Target, an HMA domain-containing protein: METLKVLGVDCNNCAANVRKALEGANGIEKLDIRLSDKIALVTFDPDKISRQEITEKVEDFGFDVE

Starting antibody Fv: VH: QVQLQQSGPELVRPGVSVKISCKGSGYDFIGYWMHWVKQSHAKSLEWIGVFVIAVDNINYNQKFKGRATMTVDKSSSTAYMELARLTSEDSAIYYCARRRKRILRRTFDAYWGQGTSVTVSS VL: DIVLTQSPASLAVSLGQRATISCRASESIDRDGINRLNWFQQKPGQPPKLLISAASNLQSGVPARFIGSGSGTDFSLNIHPVEEDDTAMYFCQQFSLKPYTFGGGTKLEIK

In silico complex, binder last:
Amino acid sequence: METLKVLGVDCNNCAANVRKALEGANGIEKLDIRLSDKIALVTFDPDKISRQEITEKVEDFGFDVE
Amino acid sequence: QVQLQQSGPELVRPGVSVKISCKGSGYDFIGYWMHWVKQSHAKSLEWIGVFVIAVDNINYNQKFKGRATMTVDKSSSTAYMELARLTSEDSAIYYCARRRKRILRRTFDAYWGQGTSVTVSS
Amino acid sequence: DIVLTQSPASLAVSLGQRATISCRASESIDRDGINRLNWFQQKPGQPPKLLISAASNLQSGVPARFIGSGSGTDFSLNIHPVEEDDTAMYFCQQFSLKPYTFGGGTKLEIK
């Protein structure tokens, strides 16, 4: 399992958009929204989905990835 | 024949608001991001923010948050940027620019509107 | 915020010679193997025009004499040979992290 940090998640609507961006993706094990830190932590199986694929999905919704 | 047509020049007094329009044509308006940029001198460019149109996600530069308001009318393919409580430091040319989001697919373009001059005079 | 420092602020170059414009980022702008730096040209009374994307990718319709290079924090735009039409302001811009930021610009004049 690997972890990816999504930046700029600072409101409930932002959190909803991260969930929508990753909706239906195979290989996402956990999405941990931390509004106080303005991030979301994505835990994923690298054998099922690449870091690049997750990055493209969240960037399509206007989020940066650390 | 991508075109971004901005509204005309504004001459306003301090303390009022201005709302600039940017009409996109010749492309799939919803499929792109709309950026707003301020140029107060030939050498001074500042990014105001971006509207991710397909999902209504808005990111403001903190410098402009609370004063700038970006909106979109999808049915008319028109983006708007409103700037409130104007001072002489807001006198600038304001541009809209559309840009493809998918950098990792190596598809890059940038089309800019003609610019809207805002002059704030006492 | 990522600060982009351009140098020189201005330069004058004889027709046919080489112009070199530098852009240095306050931190690396390489993300996922892509150097997220653009170069723009701006002539008086016009909006900026994209010349080079992602440090080195020449845009359609831009002459091959414009060459972008560099990685990480250090980037350059080379123009060779310089032509009369190249008199303009040149800006670098990073799109690695929001807020996106621009360099201070470089004025190129042809003698």

The site is an acidic helix spanning Arg51 to Phe61, the following loop through Glu66, and neighbours including Leu4. Binder residues are prefixed H: (heavy) or L: (light) and numbered sequentially along each chain; unprefixed residues are the target's.

All structures and binding effects here are computed, not measured. Each mutant is compared with the parent, the best design so far.

## Mutant 1

What happens with aspartate in place of L:Asn35, which has no steady contact, and alanine in place of L:Ser96, which grazes Asp64?

Result: Predicted affinity is lower, with no reliable pose. Added negative charge may suit this acidic site poorly.

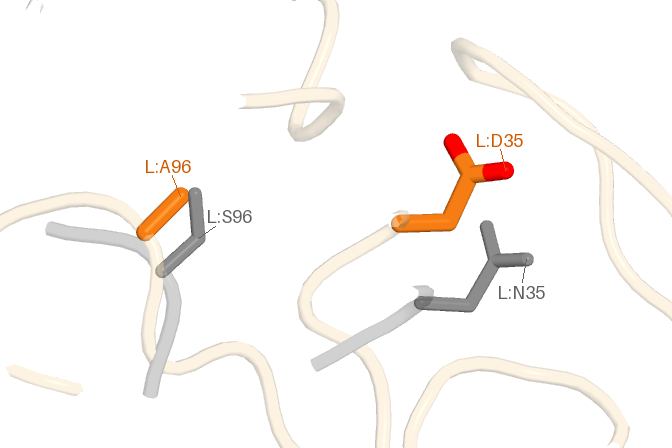
L:Ser96 to alanine and L:Asn35 to aspartate, with old side chains gray, new ones orange, and no target residue (otherwise blue) near enough to draw. Dashes in these pictures mark polar contacts in a single prediction; the text follows the consensus of the predictions, so the two can differ.

## Mutant 2

H:Arg102 salt-bridges Asp60, H:Arg105 brushes Glu56, and L:Lys98 bonds to Asp64 and the Gly62 backbone. What if lysine, tyrosine and arginine take their respective places?

Result: Predicted affinity is much lower, and the binding mode is uncertain. Arginine keeps the charge of L:Lys98 but may not fit its hydrogen bonds.

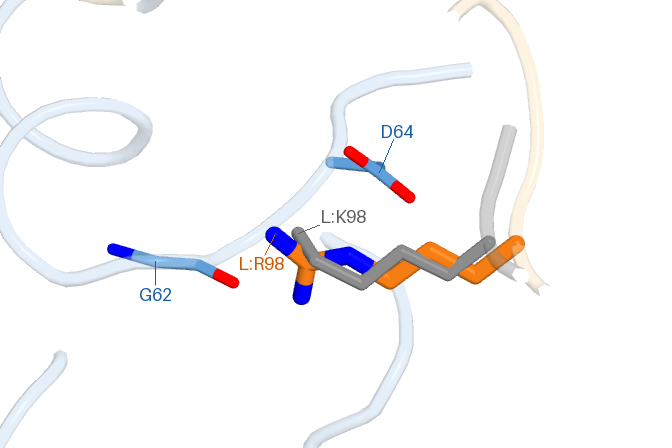
L:Lys98 to arginine, laid onto the parent's pose, beside Gly62 and Asp64.

## Mutant 3

H:Val55 rests on Phe61, L:Asp32 skims Arg51 and Thr55, and L:Leu97 lies against Asp64. How do isoleucine, glycine and tyrosine, respectively, fare there?

Result: The mutant has far lower predicted affinity and no dependable pose. Larger side chains might crowd the interface, or glycine loosen its loop.

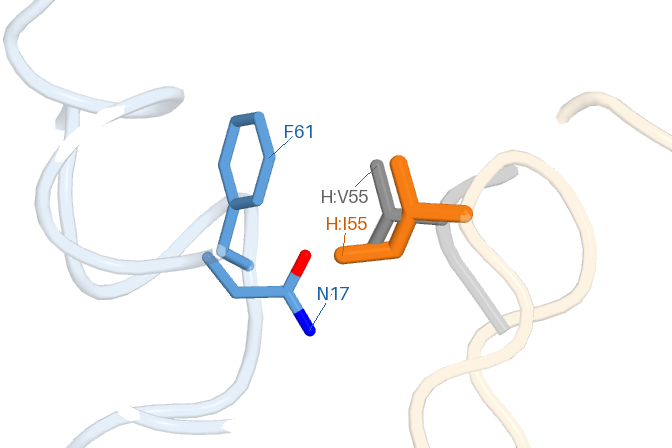
H:Val55 to isoleucine, laid onto the parent's pose, near Asn17 and Phe61.

## Mutant 4

What about asparagine in place of H:Asp109, which lacks steady contacts, with alanine for L:Ser96 and methionine for L:Lys98, both beside Asp64?

Result: Predicted affinity is lower, and placement is unclear. Methionine cannot form lysine's salt bridge, a plausible cost.

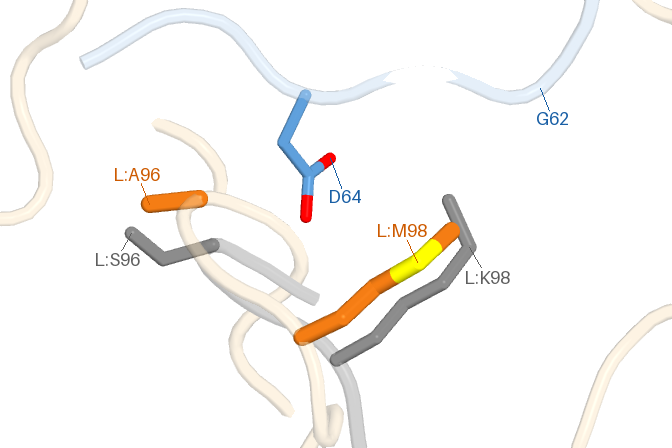
L:Lys98 to methionine and L:Ser96 to alanine, with Gly62 and Asp64.

## Mutant 5

H:Val55 touches Phe61, and H:Leu104 touches Thr55. What follows from proline in place of the valine and isoleucine in place of the leucine?

Result: Lower affinity is predicted, without a trustworthy pose. Both replacements restrict the backbone and could distort their loops.

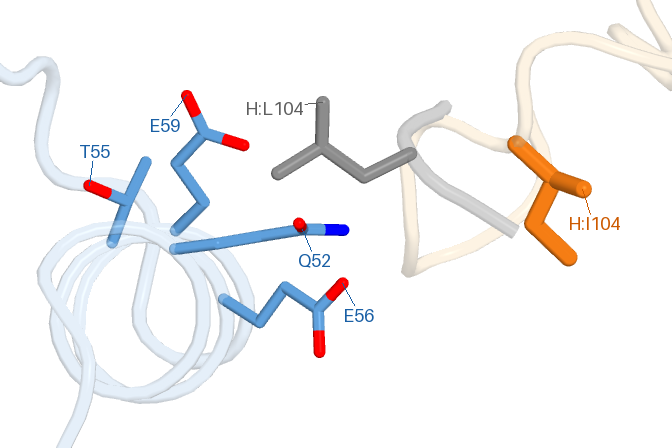
H:Leu104 to isoleucine, near Gln52, Thr55, Glu56 and Glu59.

## Mutant 6

H:Asn57 and L:Arg31 hydrogen-bond to the backbones of Phe61 and Val65, respectively. What does tyrosine in place of the first, with glutamine for the second, do?

Result: Predicted affinity is lower, and no clear pose emerges. These backbone bonds probably depend on side-chain reach, which both edits alter.

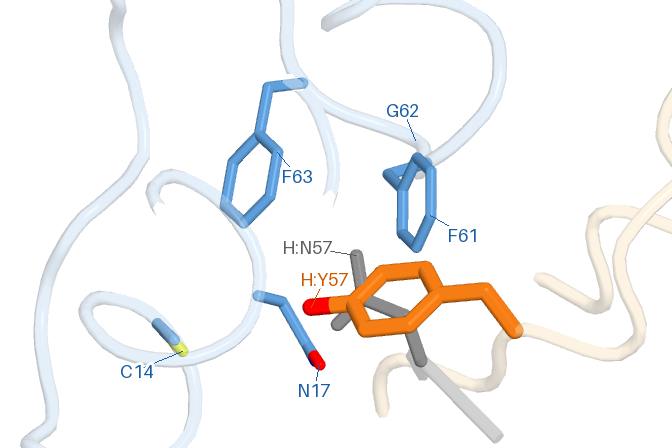
H:Asn57 to tyrosine, near Asn17, Phe61 and Gly62.

## Mutant 7

What comes of leucine in place of H:Val55 (on Phe61), tyrosine for H:Arg105 (near Glu56) and isoleucine for L:Lys98 (bonded to Gly62 and Asp64)?

Result: Predicted affinity is far lower, with the pose unresolved. Losing two positive charges likely weakens attraction to this acidic surface.

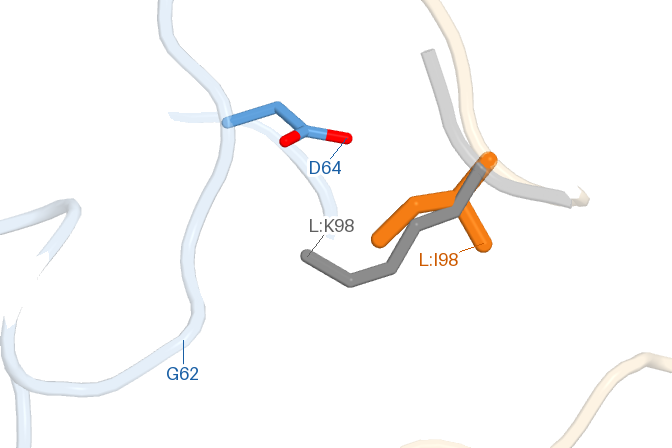
L:Lys98 to isoleucine, laid onto the parent's pose, with Gly62 and Asp64.

## Mutant 8

H:Arg105 grazes Glu56, L:Asp32 grazes Arg51 and Thr55, and L:Leu97 meets Asp64. What if they become isoleucine, glutamate and methionine, respectively?

Result: This combination has lower predicted affinity. With no reliable pose, contacts cannot explain why.

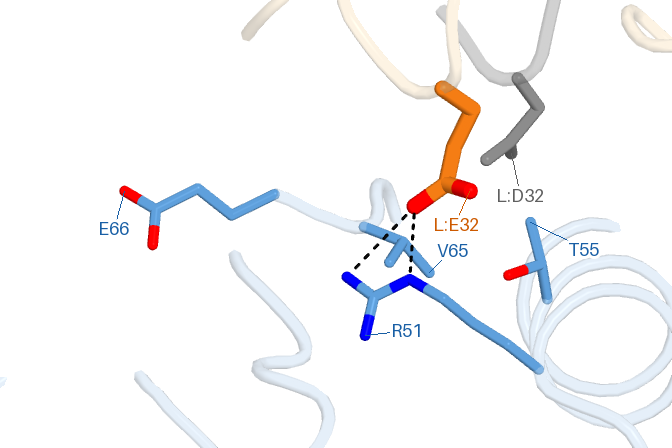
L:Asp32 to glutamate, near Arg51, Thr55, Val65 and Glu66.

## Mutant 9

What about threonine in place of H:Arg102, paired with Asp60, and proline in place of L:Arg31, bonded to the Val65 backbone?

Result: Predicted affinity is lower, and the docking is uncertain. Neither replacement offers arginine's reach or charge, which may account for it.

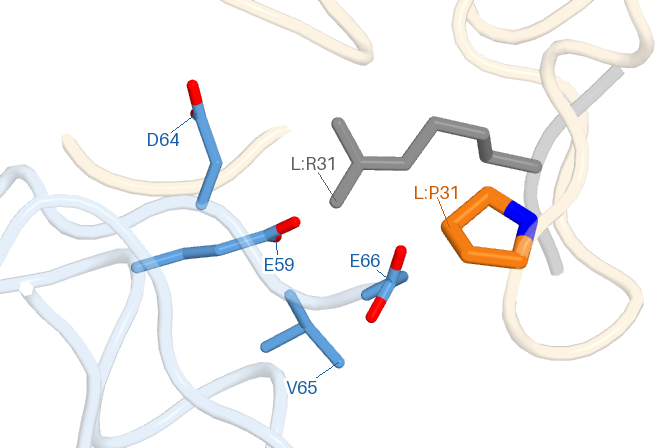
L:Arg31 to proline, near Glu59, Asp64, Val65 and Glu66.

## Mutant 10

H:Trp33 lies against Glu59, Asp60 and Gly62, while L:Asp32 skims Arg51 and Thr55. What happens with methionine in place of the tryptophan and glutamate for the aspartate?

Result: Predicted affinity is much higher, and this mutant becomes the parent. The pose shifts: H:Met33 touches only Gly62, and L:Glu32 meets Glu66 despite their like charges. H:Lys101 gains a salt bridge to Asp64 and H:Arg102 one to Glu59, while L:Arg31, L:Arg36 and L:Leu97 lose contacts. Slimmer, flexible methionine may let the binder reseat, though neither edit is tested alone.

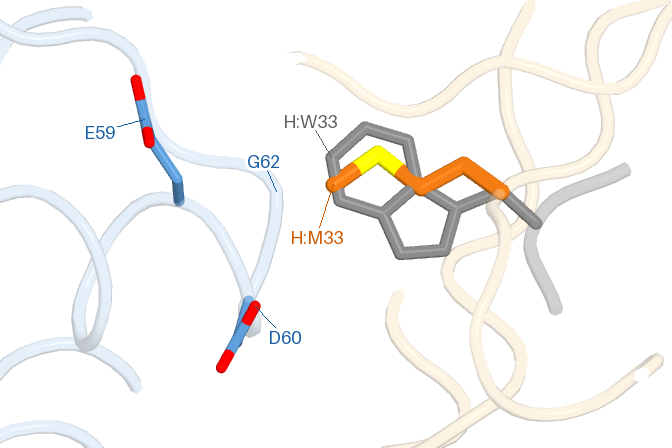
H:Trp33 to methionine, with Glu59, Asp60 and Gly62.

## Mutant 11

H:Val52 now contacts Phe61 and Gly62, H:Lys101 salt-bridges Asp64, and L:Tyr100 hydrogen-bonds to Asp64. How do leucine, alanine and methionine, respectively, perform?

Result: Far lower affinity is predicted, with no settled pose. Removing two polar partners of Asp64 is a likely cause.

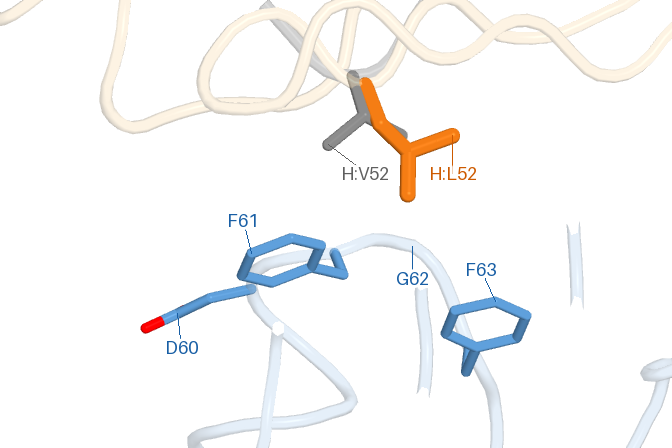
H:Val52 to leucine, laid onto the parent's pose, near Phe61 and Gly62.

## Mutant 12

H:Gly31 has no steady contact, H:Arg102 salt-bridges Glu56, Glu59 and Asp60, and L:Ser96 brushes Leu7. What if aspartate, lysine and alanine take their respective places?

Result: Predicted affinity is higher, and all three edits carry forward. H:Asp31 makes no steady contact, and L:Ala96 grazes Asp64 and Val65. H:Lys102 rests against Glu56 and Asp60, its backbone bonding to Asp60. H:Met33 moves onto Asp60, and L:Arg31 regains its bond to Val65. Better seating may offset the lost salt bridges. The lysine and alanine edits both appeared in losing mutants, so context seems to matter.

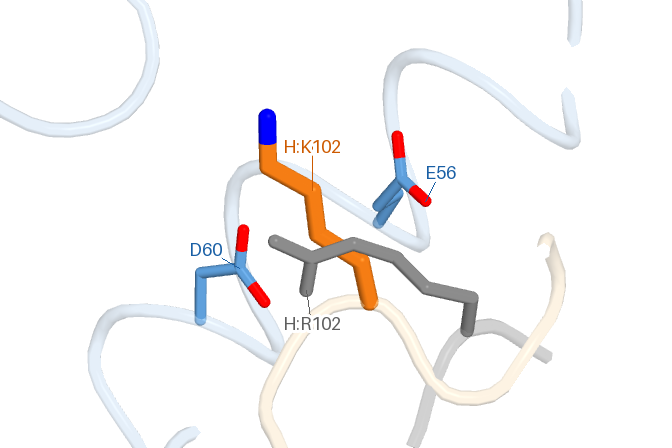
H:Arg102 to lysine, with the parent laid onto the new pose, beside Glu56 and Asp60.

## Mutant 13

In this parent, H:Lys101 touches Asp60, while L:Glu32 salt-bridges Arg51 and contacts Thr55. What does tyrosine in place of each do?

Result: The mutant has higher predicted affinity and becomes the parent. H:Tyr101 only skims Asp60. L:Tyr32 nestles against Leu4, Arg51, Val65 and Glu66, hydrogen-bonding to the Glu66 backbone and, through its own backbone, to Gln52. H:Ile103 gains contacts with Gln52, Thr55 and Glu56, while H:Arg105 loses a salt bridge to Glu56. The ring and hydroxyl of L:Tyr32 plausibly drive the gain, though it is not isolated.

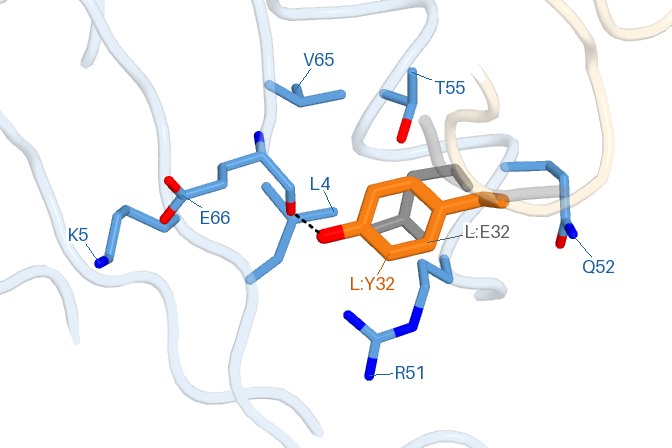
L:Glu32 to tyrosine, among Leu4, Arg51, Gln52, Val65 and Glu66.

## Mutant 14

H:Asn57 bonds to the Phe61 backbone, H:Ile103 lies along Gln52 and Thr55, and L:Tyr32 sits between Leu4, Arg51, Val65 and Glu66. What follows from serine, aspartate and tryptophan, respectively?

Result: Predicted affinity is much lower, without a credible pose. Serine may fall short, aspartate may repel the acidic helix, and tryptophan may be too bulky.

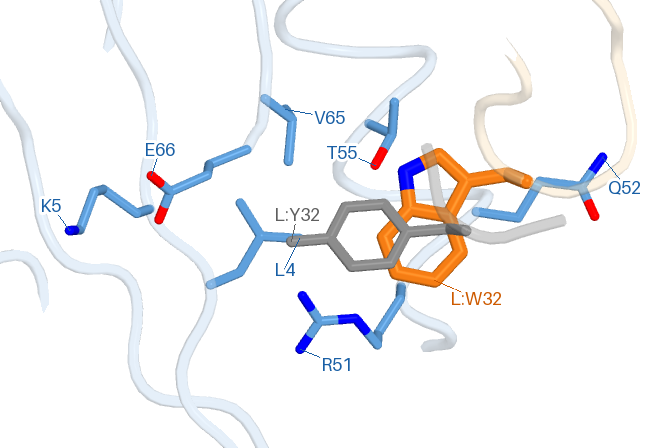
L:Tyr32 to tryptophan, near Leu4, Arg51, Val65 and Glu66.

## Mutant 15

What about arginine in place of H:Lys102, which touches Glu56 and now salt-bridges Asp60, with leucine in place of L:Tyr32, bonded to Gln52 and Glu66?

Result: Predicted affinity is far lower. H:Arg102 merely brushes Glu56, although H:Arg100 picks up a salt bridge to Asp60. L:Leu32 contacts Arg51, Thr55 and Val65 but loses both hydrogen bonds and its reach to Leu4. Losses at either position could be responsible.

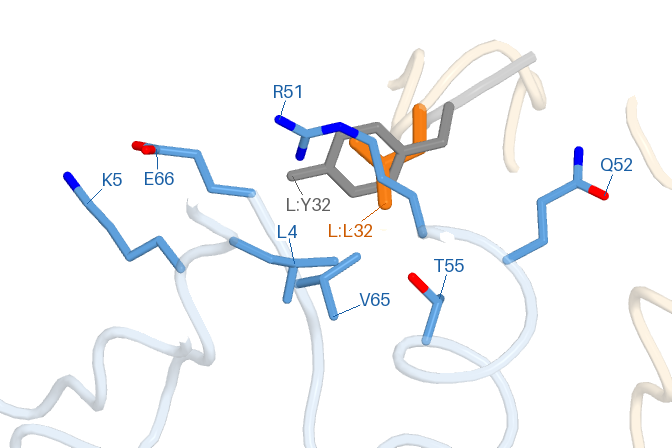
L:Tyr32 to leucine, near Arg51, Thr55 and Val65.

## The final design

Mutant 13 is best overall, with a confidently modelled interface and much higher predicted affinity than the start. It carries H:Asp31, H:Met33, H:Tyr101, H:Lys102, L:Tyr32 and L:Ala96.

Final sequence: VH: QVQLQQSGPELVRPGVSVKISCKGSGYDFIDYMMHWVKQSHAKSLEWIGVFVIAVDNINYNQKFKGRATMTVDKSSSTAYMELARLTSEDSAIYYCARRRYKILRRTFDAYWGQGTSVTVSS VL: DIVLTQSPASLAVSLGQRATISCRASESIDRYGINRLNWFQQKPGQPPKLLISAASNLQSGVPARFIGSGSGTDFSLNIHPVEEDDTAMYFCQQFALKPYTFGGGTKLEIK

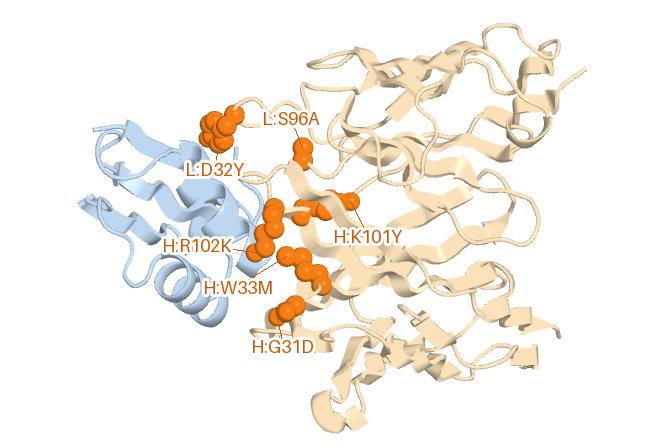
The final complex, with the target pale blue, the binder pale orange and changed side chains as orange spheres.

## What this target wants

The predictions favor positive side chains facing the acids: H:Lys102 at Asp60, L:Arg36 at Glu59 and L:Lys98 at Asp64, assisted by L:Tyr100. They also favor hydrogen bonds to the target's backbone from H:Asn57, L:Arg31, L:Tyr32 and L:Lys98.

Modelled packing comes from small valines at H:52 and H:55 on Phe61, flexible H:Met33 on Asp60, and hydrophobic H:Ile103 and H:Leu104 along the helix. At L:32, the favored side chain is tyrosine, whose ring and hydroxyl suit the patch between Leu4, Arg51 and Glu66.

The predictions argue against replacing L:Lys98, H:Asn57 or L:Arg31, enlarging the valines, or exchanging L:Tyr32 for leucine or tryptophan. Every mutant combines edits, so these single-position lessons remain inferences.